Substitutions in a nanobody against an archease domain protein

The target was an archease domain-containing protein from a candidate division Zixibacteria bacterium.

Target sequence, possibly a single domain: MPFKLTDAHTSGDIGLTATGRDLAELFVDSALGLTSIMVESGGLSERRQIPIALEAETLEKLYLHWLSEIIYLKDAESFLLRGCEIRIFQTEKAILKGVLRGDTIDRQHHILKADVKAVTYYKFRLEQVGEVWQGEVVFDL

Starting nanobody, numbered sequentially along the chain: QVQLQESGGGLVQPGGSLRLSCAASGSIFSIYSMGWYRQPPGKQREWVATIFSDGDPFYADSVKGRFAISRDNAKNTVYLQMNDLKPEDTAVYYCNANVHGDTSWGQGTQVTVSS

All structures and binding effects here were computed, so experiments might tell a different story.

Relative to the starting nanobody, the first reference, p.Phe52Asp + p.Asp54Phe + p.Asp56Arg + p.Phe58Asp weakened the predicted interaction. In the binder's CDR2, Phe52 had rested against target Ile52, Ala53 and Lys97, and Phe58 against Arg87, Lys97 and Gly98. Binder Asp54 had formed a salt bridge with target Lys97, and Asp56 with both Arg87 and Lys97. The mutant could not be placed reliably, perhaps because it put charges where rings had been and an arginine beside a positive patch.

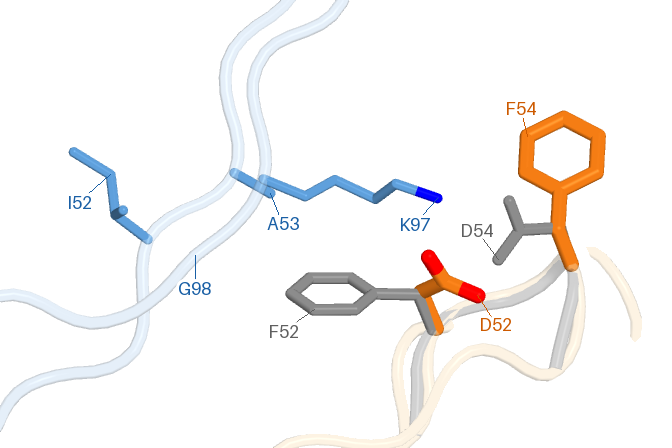
p.Asp54Phe and p.Phe52Asp laid onto the reference pose near target Ile52, Ala53, Lys97 and Gly98, with old side chains gray, new ones orange and target residues blue. Here and below, any dashes link polar atoms that lie close in one sampled model; a bond that most other predictions lack is treated as absent in the text.

Following p.Asp102Thr + p.Thr103Ser, the complex showed greatly improved predicted binding, and this mutant became the reference. Neither CDR3 residue had held a steady contact before, and afterwards only Thr102 grazed the target, at helical Glu77. Removing a negative charge near that glutamate may have relieved repulsion. The pose also shifted: binder Ser33 and Phe52 met target Pro51, and Tyr37 hydrogen-bonded to the backbone of target Gln49, while framework Trp47 left Pro51 and Asp61 left Gln49.

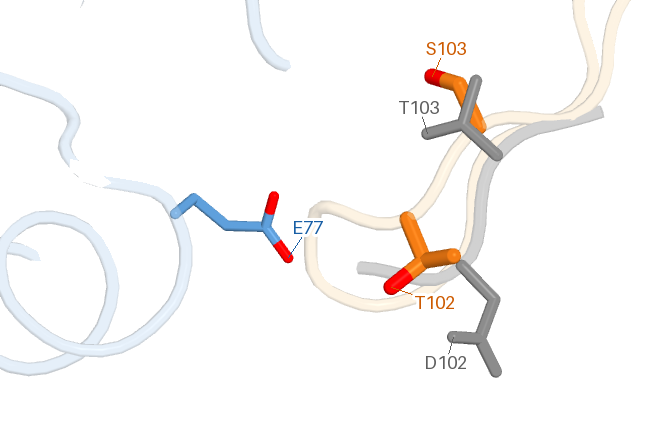
p.Asp102Thr and p.Thr103Ser near target Glu77, with the old binder laid onto the new pose.

With p.Ser33Gln + p.Phe52Leu + p.Asp56Tyr + p.His100Tyr, the nanobody was predicted to be a far poorer binder than the reference. No dependable pose emerged. The substitutions replaced the CDR1 serine against target Pro51, the ring lying across the target's strands and the acid paired with Arg87 and Lys97. They also removed CDR3 His100, which had hydrogen-bonded to target Glu69 and leaned on Tyr72. Any of these losses could have mattered.

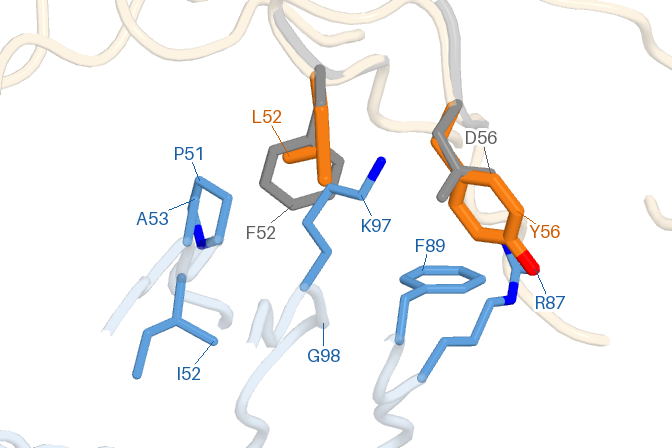
p.Phe52Leu and p.Asp56Tyr laid onto the reference pose near target Pro51, Ile52, Ala53, Arg87 and Lys97.

The prediction for p.Pro57Ile + p.Asn98Asp was that it weakened binding. The backbone of binder Pro57 had hydrogen-bonded to target Arg87, which Ile57 only brushed, and Asp98 lost the contact Asn98 had made with target Pro51. Binder Phe52 and Phe58 also slipped off target Gly98 and Val99, respectively. Proline restricts the backbone, so it may have held CDR2 in a useful shape.

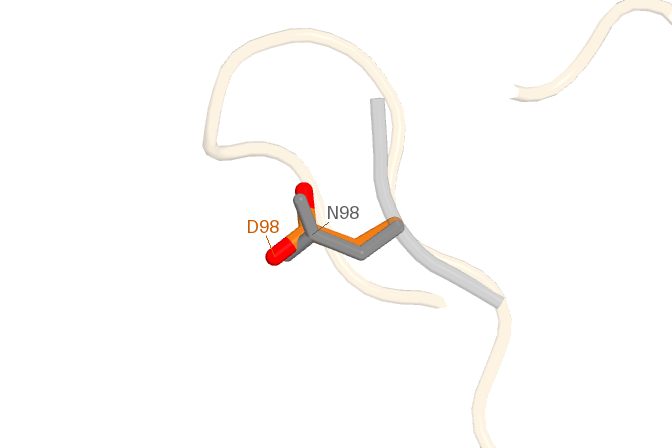
p.Asn98Asp, with the old binder laid onto the new pose and no target residue close enough to draw.

Compared with the reference, p.Asp54Asn + p.Phe58Ile made the modelled interaction weaker. Asn54 resembled aspartate in shape but lacked its charge, and the salt bridge to target Lys97 dwindled to a faint touch. Phe58 had covered target Glu85, Arg87, Lys97, Gly98 and Val99, whereas Ile58 sat against Pro51. The binder moved, regaining the starting Trp47 and Asp61 contacts and giving up those of Ser33 and Tyr37. Either substitution could have been responsible.

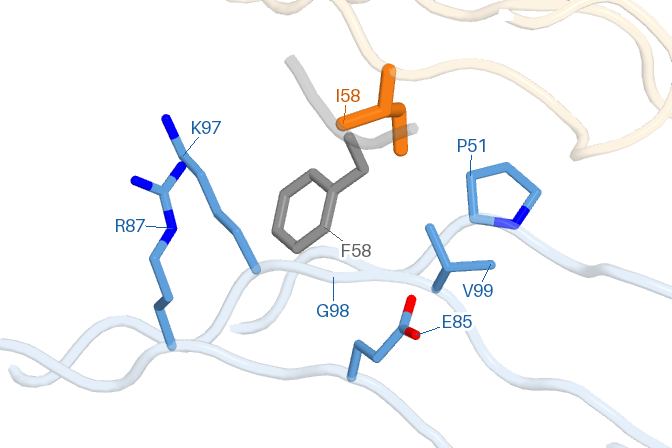
p.Phe58Ile with target Pro51, Glu85, Arg87, Lys97, Gly98 and Val99.

After p.Pro57Leu + p.Phe58Gly, the complex showed impaired binding in the prediction. Neither new CDR2 residue kept a steady contact, so both the backbone bond to target Arg87 and the ring's broad coverage disappeared. Glycine has no side chain to fill that space and may have loosened the loop. The pose shifted in a similar way, and a new hydrogen bond from framework Gln44 to target Thr104 apparently did not compensate.

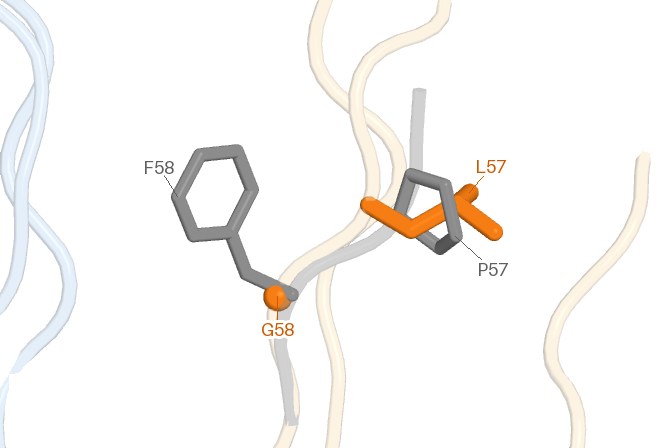
p.Phe58Gly and p.Pro57Leu, with the old binder laid onto the new pose and no target residue within drawing range.

The mutant p.Phe58Tyr + p.Thr102Asp was expected to bind far more poorly than the reference. Its position on the target was uncertain. It added a hydroxyl to the ring lying over target Arg87 and Lys97, and restored the CDR3 acid at a position close to Glu77. Repulsion there would fit the earlier gain when Asp102 was removed, although the tyrosine may also have been costly.

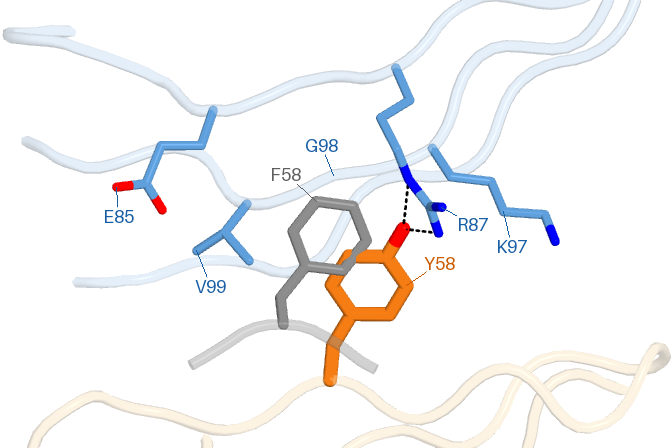
p.Phe58Tyr with target Glu85, Arg87, Lys97, Gly98 and Val99.

For p.Phe52Trp + p.Asp54Leu + p.Asp56Gly + p.Gly101Pro, the forecast was much weaker binding. No trustworthy complex was obtained. Both CDR2 acids that had paired with target Lys97 were gone, and a bulkier ring replaced Phe52. Proline also stiffened CDR3 where Gly101 had skimmed target Ile50, Leu73 and Glu77. The missing salt bridges were a plausible cause, but not the only one.

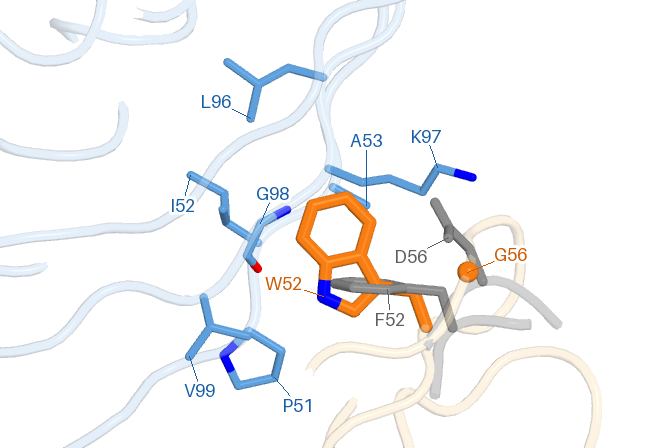
p.Phe52Trp and p.Asp56Gly laid onto the reference pose near target Pro51, Ile52, Ala53, Lys97 and Gly98.

Against the reference, p.Pro57Thr + p.Phe58Tyr + p.His100Tyr + p.Ser103Asn left the computed interaction far weaker. Binder Tyr58 hydrogen-bonded to target Arg87 and stayed against Gly98 and Val99, but Thr57 lost the backbone bond to Arg87. Tyr100 gave up the histidine's contacts with target Glu69 and Tyr72 for a slight touch on Glu55, while Asn103, like the serine, made no lasting contact. The pose shifted too, and the losses seemed to outweigh the new hydrogen bond.

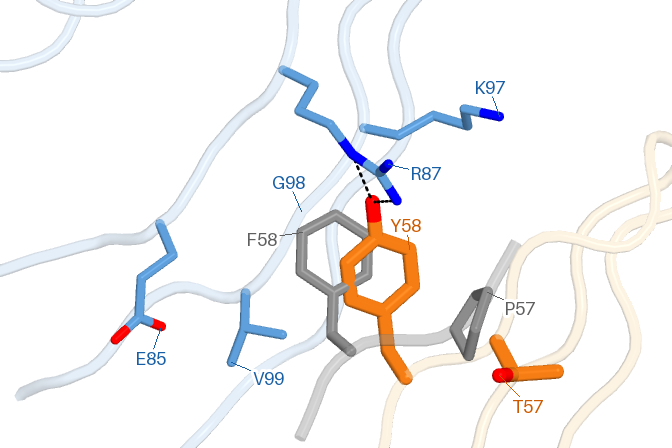
p.Phe58Tyr and p.Pro57Thr with target Glu85, Arg87, Lys97, Gly98 and Val99.

Following p.Phe52Asp + p.Pro57Ala + p.Phe58Leu + p.Tyr59Asn, predicted binding was severely impaired. The mutant had no convincing placement. Binder Tyr59 had only skirted target Glu85, so the other substitutions looked more consequential: they removed the proline bonded to Arg87 and both phenylalanines that covered the target's strands. An aspartate would probably be a poor partner for nonpolar target Pro51, Ile52 and Ala53.

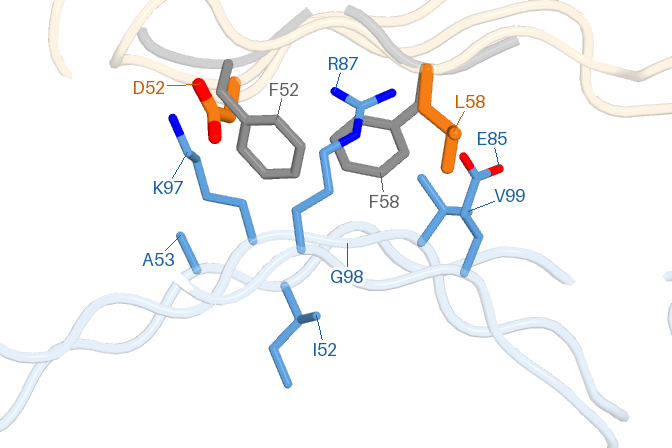
p.Phe58Leu and p.Phe52Asp laid onto the reference pose near target Ile52, Ala53, Arg87, Lys97 and Val99.

Carrying p.Pro57Glu + p.Asn98Trp, the nanobody was likely a much poorer binder, according to the prediction. Glu57 made no steady contact, although an acid might seem suited to target Arg87. Binder Trp98 lay against target Ala53, where Asn98 had met Pro51, and the shifted pose brought framework Asp61 near the like-charged target Glu46. Every replacement of Pro57 had lost the backbone bond, though always alongside other substitutions.

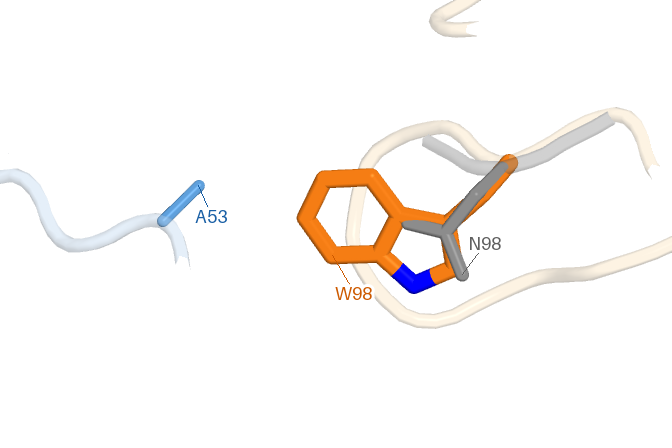
p.Asn98Trp near target Ala53, with the old binder laid onto the new pose.

The expectation for p.Phe52Tyr + p.Phe58Ile was that it strengthened binding, and the pair entered the reference. Binder Tyr52 kept a ring against target Ala53 and Lys97 and added hydrogen bonds to the backbone of Ile52 and Gly98. Ile58 covered less than phenylalanine had, resting on target Gly98 and Val99. The pose again traded the Ser33 and Tyr37 contacts for those of Trp47 and Asp61, so that shift was not necessarily harmful. Ile58 had fared worse alongside Asn54, which hinted that the hydroxyl or the retained Asp54 mattered, without settling which.

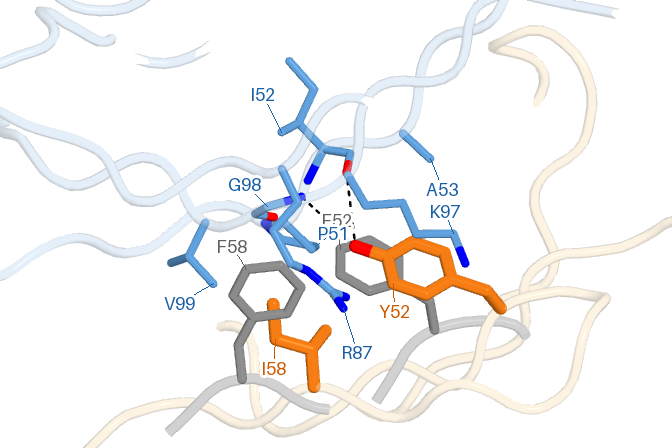
p.Phe52Tyr and p.Phe58Ile with target Pro51, Ile52, Ala53, Lys97, Gly98 and Val99.

Relative to this reference, p.Asp56Glu + p.Ile58Val made the predicted interaction neither clearly stronger nor weaker, and was not kept. Binder Glu56 preserved the salt bridges to target Arg87 and Lys97, suggesting that charge counted for more than length there. The shorter Val58 left target Gly98 and only just reached Val99, with little apparent net cost.

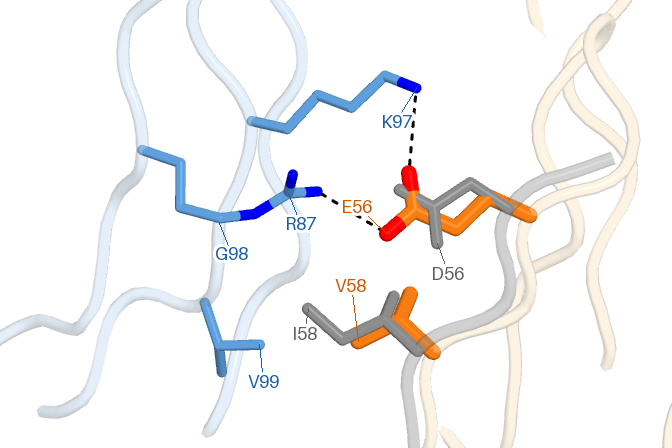
p.Asp56Glu and p.Ile58Val with target Arg87, Lys97, Gly98 and Val99.

With p.Tyr52Pro + p.Asp54Gln in place, the modelled complex showed sharply impaired binding. Its arrangement could not be established. Proline offered neither the aromatic face nor the hydroxyl that Tyr52 had presented to the target's strands, and neutral glutamine could not replace the salt bridge to target Lys97. Two neighbouring CDR2 anchors had probably gone at once.

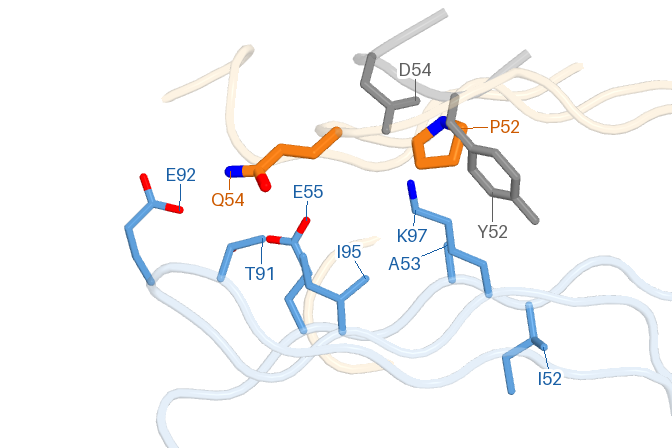
p.Tyr52Pro and p.Asp54Gln with nearby target residues including Ile52, Ala53, Glu55 and Lys97.

The pair p.Thr50Asn + p.Ile58Val gave what was predicted to be a poorer binder than the reference. In CDR2, Asn50 pressed against target Pro51, which Thr50 had only grazed, and Val58 again kept just a light touch on Val99. Valine had been tolerated alongside Glu56, so suspicion fell on setting a polar amide against the proline ring. The contacts alone did not explain the decline.

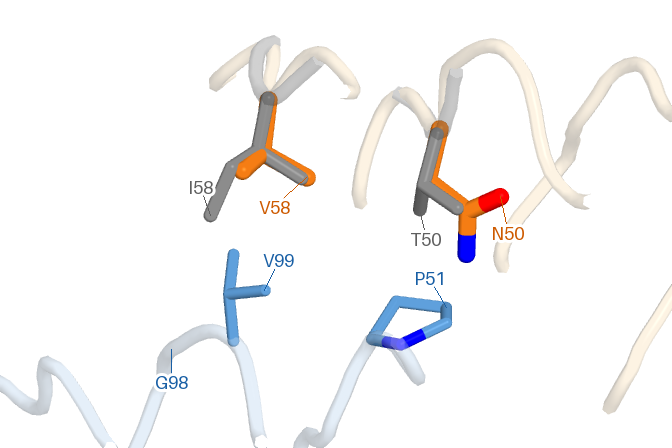
p.Ile58Val and p.Thr50Asn with target Pro51, Gly98 and Val99.

The computed verdict on p.Ser33Leu + p.Asp56Glu + p.Asn98Arg + p.Val99Arg was that it greatly strengthened binding, making it the new reference. Binder positions 33, 98 and 99 had lacked steady contacts. Now Leu33 lay across nonpolar target Pro51, Ile52 and Ala53, Arg98 formed a salt bridge with Glu77, and Arg99 formed one with Glu55. Glu56 retained the pairing with target Arg87 and Lys97.

As the pose adjusted, binder Thr50 settled against target Pro51, His100 met Leu54, and the Gly101 backbone hydrogen-bonded to Glu69. Binder Tyr52 lost its bond to target Ile52, Asp61 its bond to Gln49, and Trp47 its contact with Val99. Added nonpolar contact and complementary charge plausibly outweighed these losses, though no single substitution could be credited.

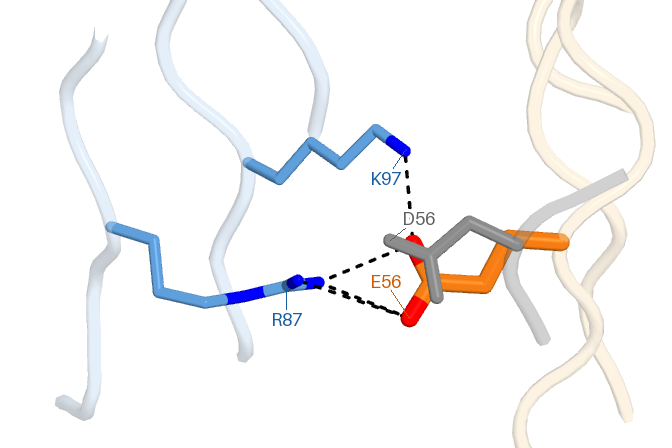
p.Asp56Glu with target Arg87 and Lys97.

Set against that reference, p.Leu33Tyr + p.Tyr52Glu made the predicted interaction far weaker. Binder Tyr33 touched only target Ala53, losing Pro51 and Ile52. Glu52 formed a salt bridge with target Lys97 but gave up Ala53 and the bond to Gly98. In the shifted pose, binder Asp54 and Glu56 both lost Lys97, and Arg98 lost Glu77, despite a new bridge from Asp61 to target Arg101. The extra acid seemed to compete for a lysine that already had partners.

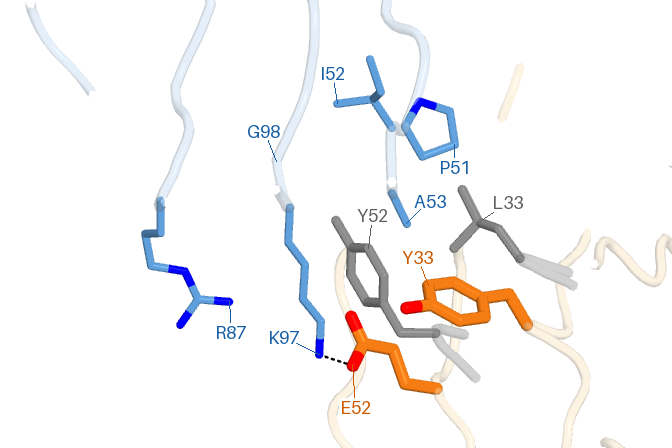
p.Tyr52Glu and p.Leu33Tyr with target Pro51, Ile52, Ala53, Arg87, Lys97 and Gly98.

The best design overall carried p.Ser33Leu + p.Phe52Tyr + p.Asp56Glu + p.Phe58Ile + p.Asn98Arg + p.Val99Arg + p.Asp102Thr + p.Thr103Ser. It was predicted to bind far better than the starting nanobody, with a confidently modelled interface.

Final sequence: QVQLQESGGGLVQPGGSLRLSCAASGSIFSIYLMGWYRQPPGKQREWVATIYSDGEPIYADSVKGRFAISRDNAKNTVYLQMNDLKPEDTAVYYCNARRHGTSSWGQGTQVTVSS

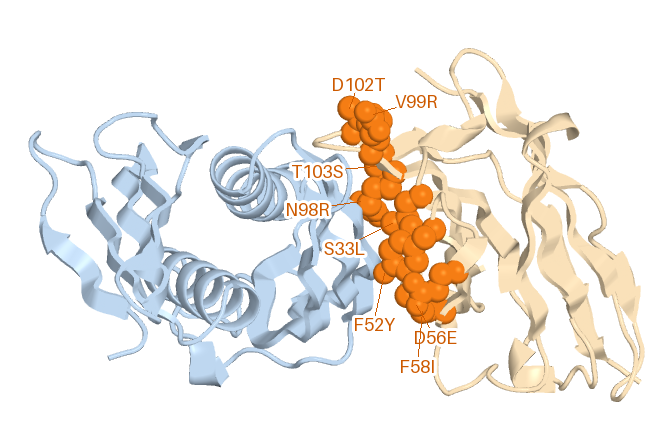
The whole final complex, with the target pale blue, the binder pale orange and side chains that differ from the start as orange spheres.

On the target's strand around Pro51, Ile52 and Ala53, the predictions favored nonpolar cover, supplied by binder Leu33 with Trp47, Thr50 and Ile58. They favored tyrosine at binder position 52, its ring against target Ala53 and Lys97 and its hydroxyl within reach of the Gly98 backbone. Target Lys97 and Arg87 were best served by Asp54 and either acid at position 56, with Pro57 retained.

In CDR3, the predictions favored the opposite charge: arginines at 98 and 99 facing target Glu77 and Glu55, and a neutral residue at 102. Binder His100 against target Leu54 and His65, Gly101 bonded to Glu69, and Ser103 bonded to Tyr72 and Glu77 completed that side, while framework Gln44 bonded to target Thr104. The predictions disfavored mutants that put an acid at binder position 52, neutralized 54 or 56, replaced Pro57 or His100, or restored Asp102. Because every mutant combined substitutions, these preferences remained inferences from groups of changes.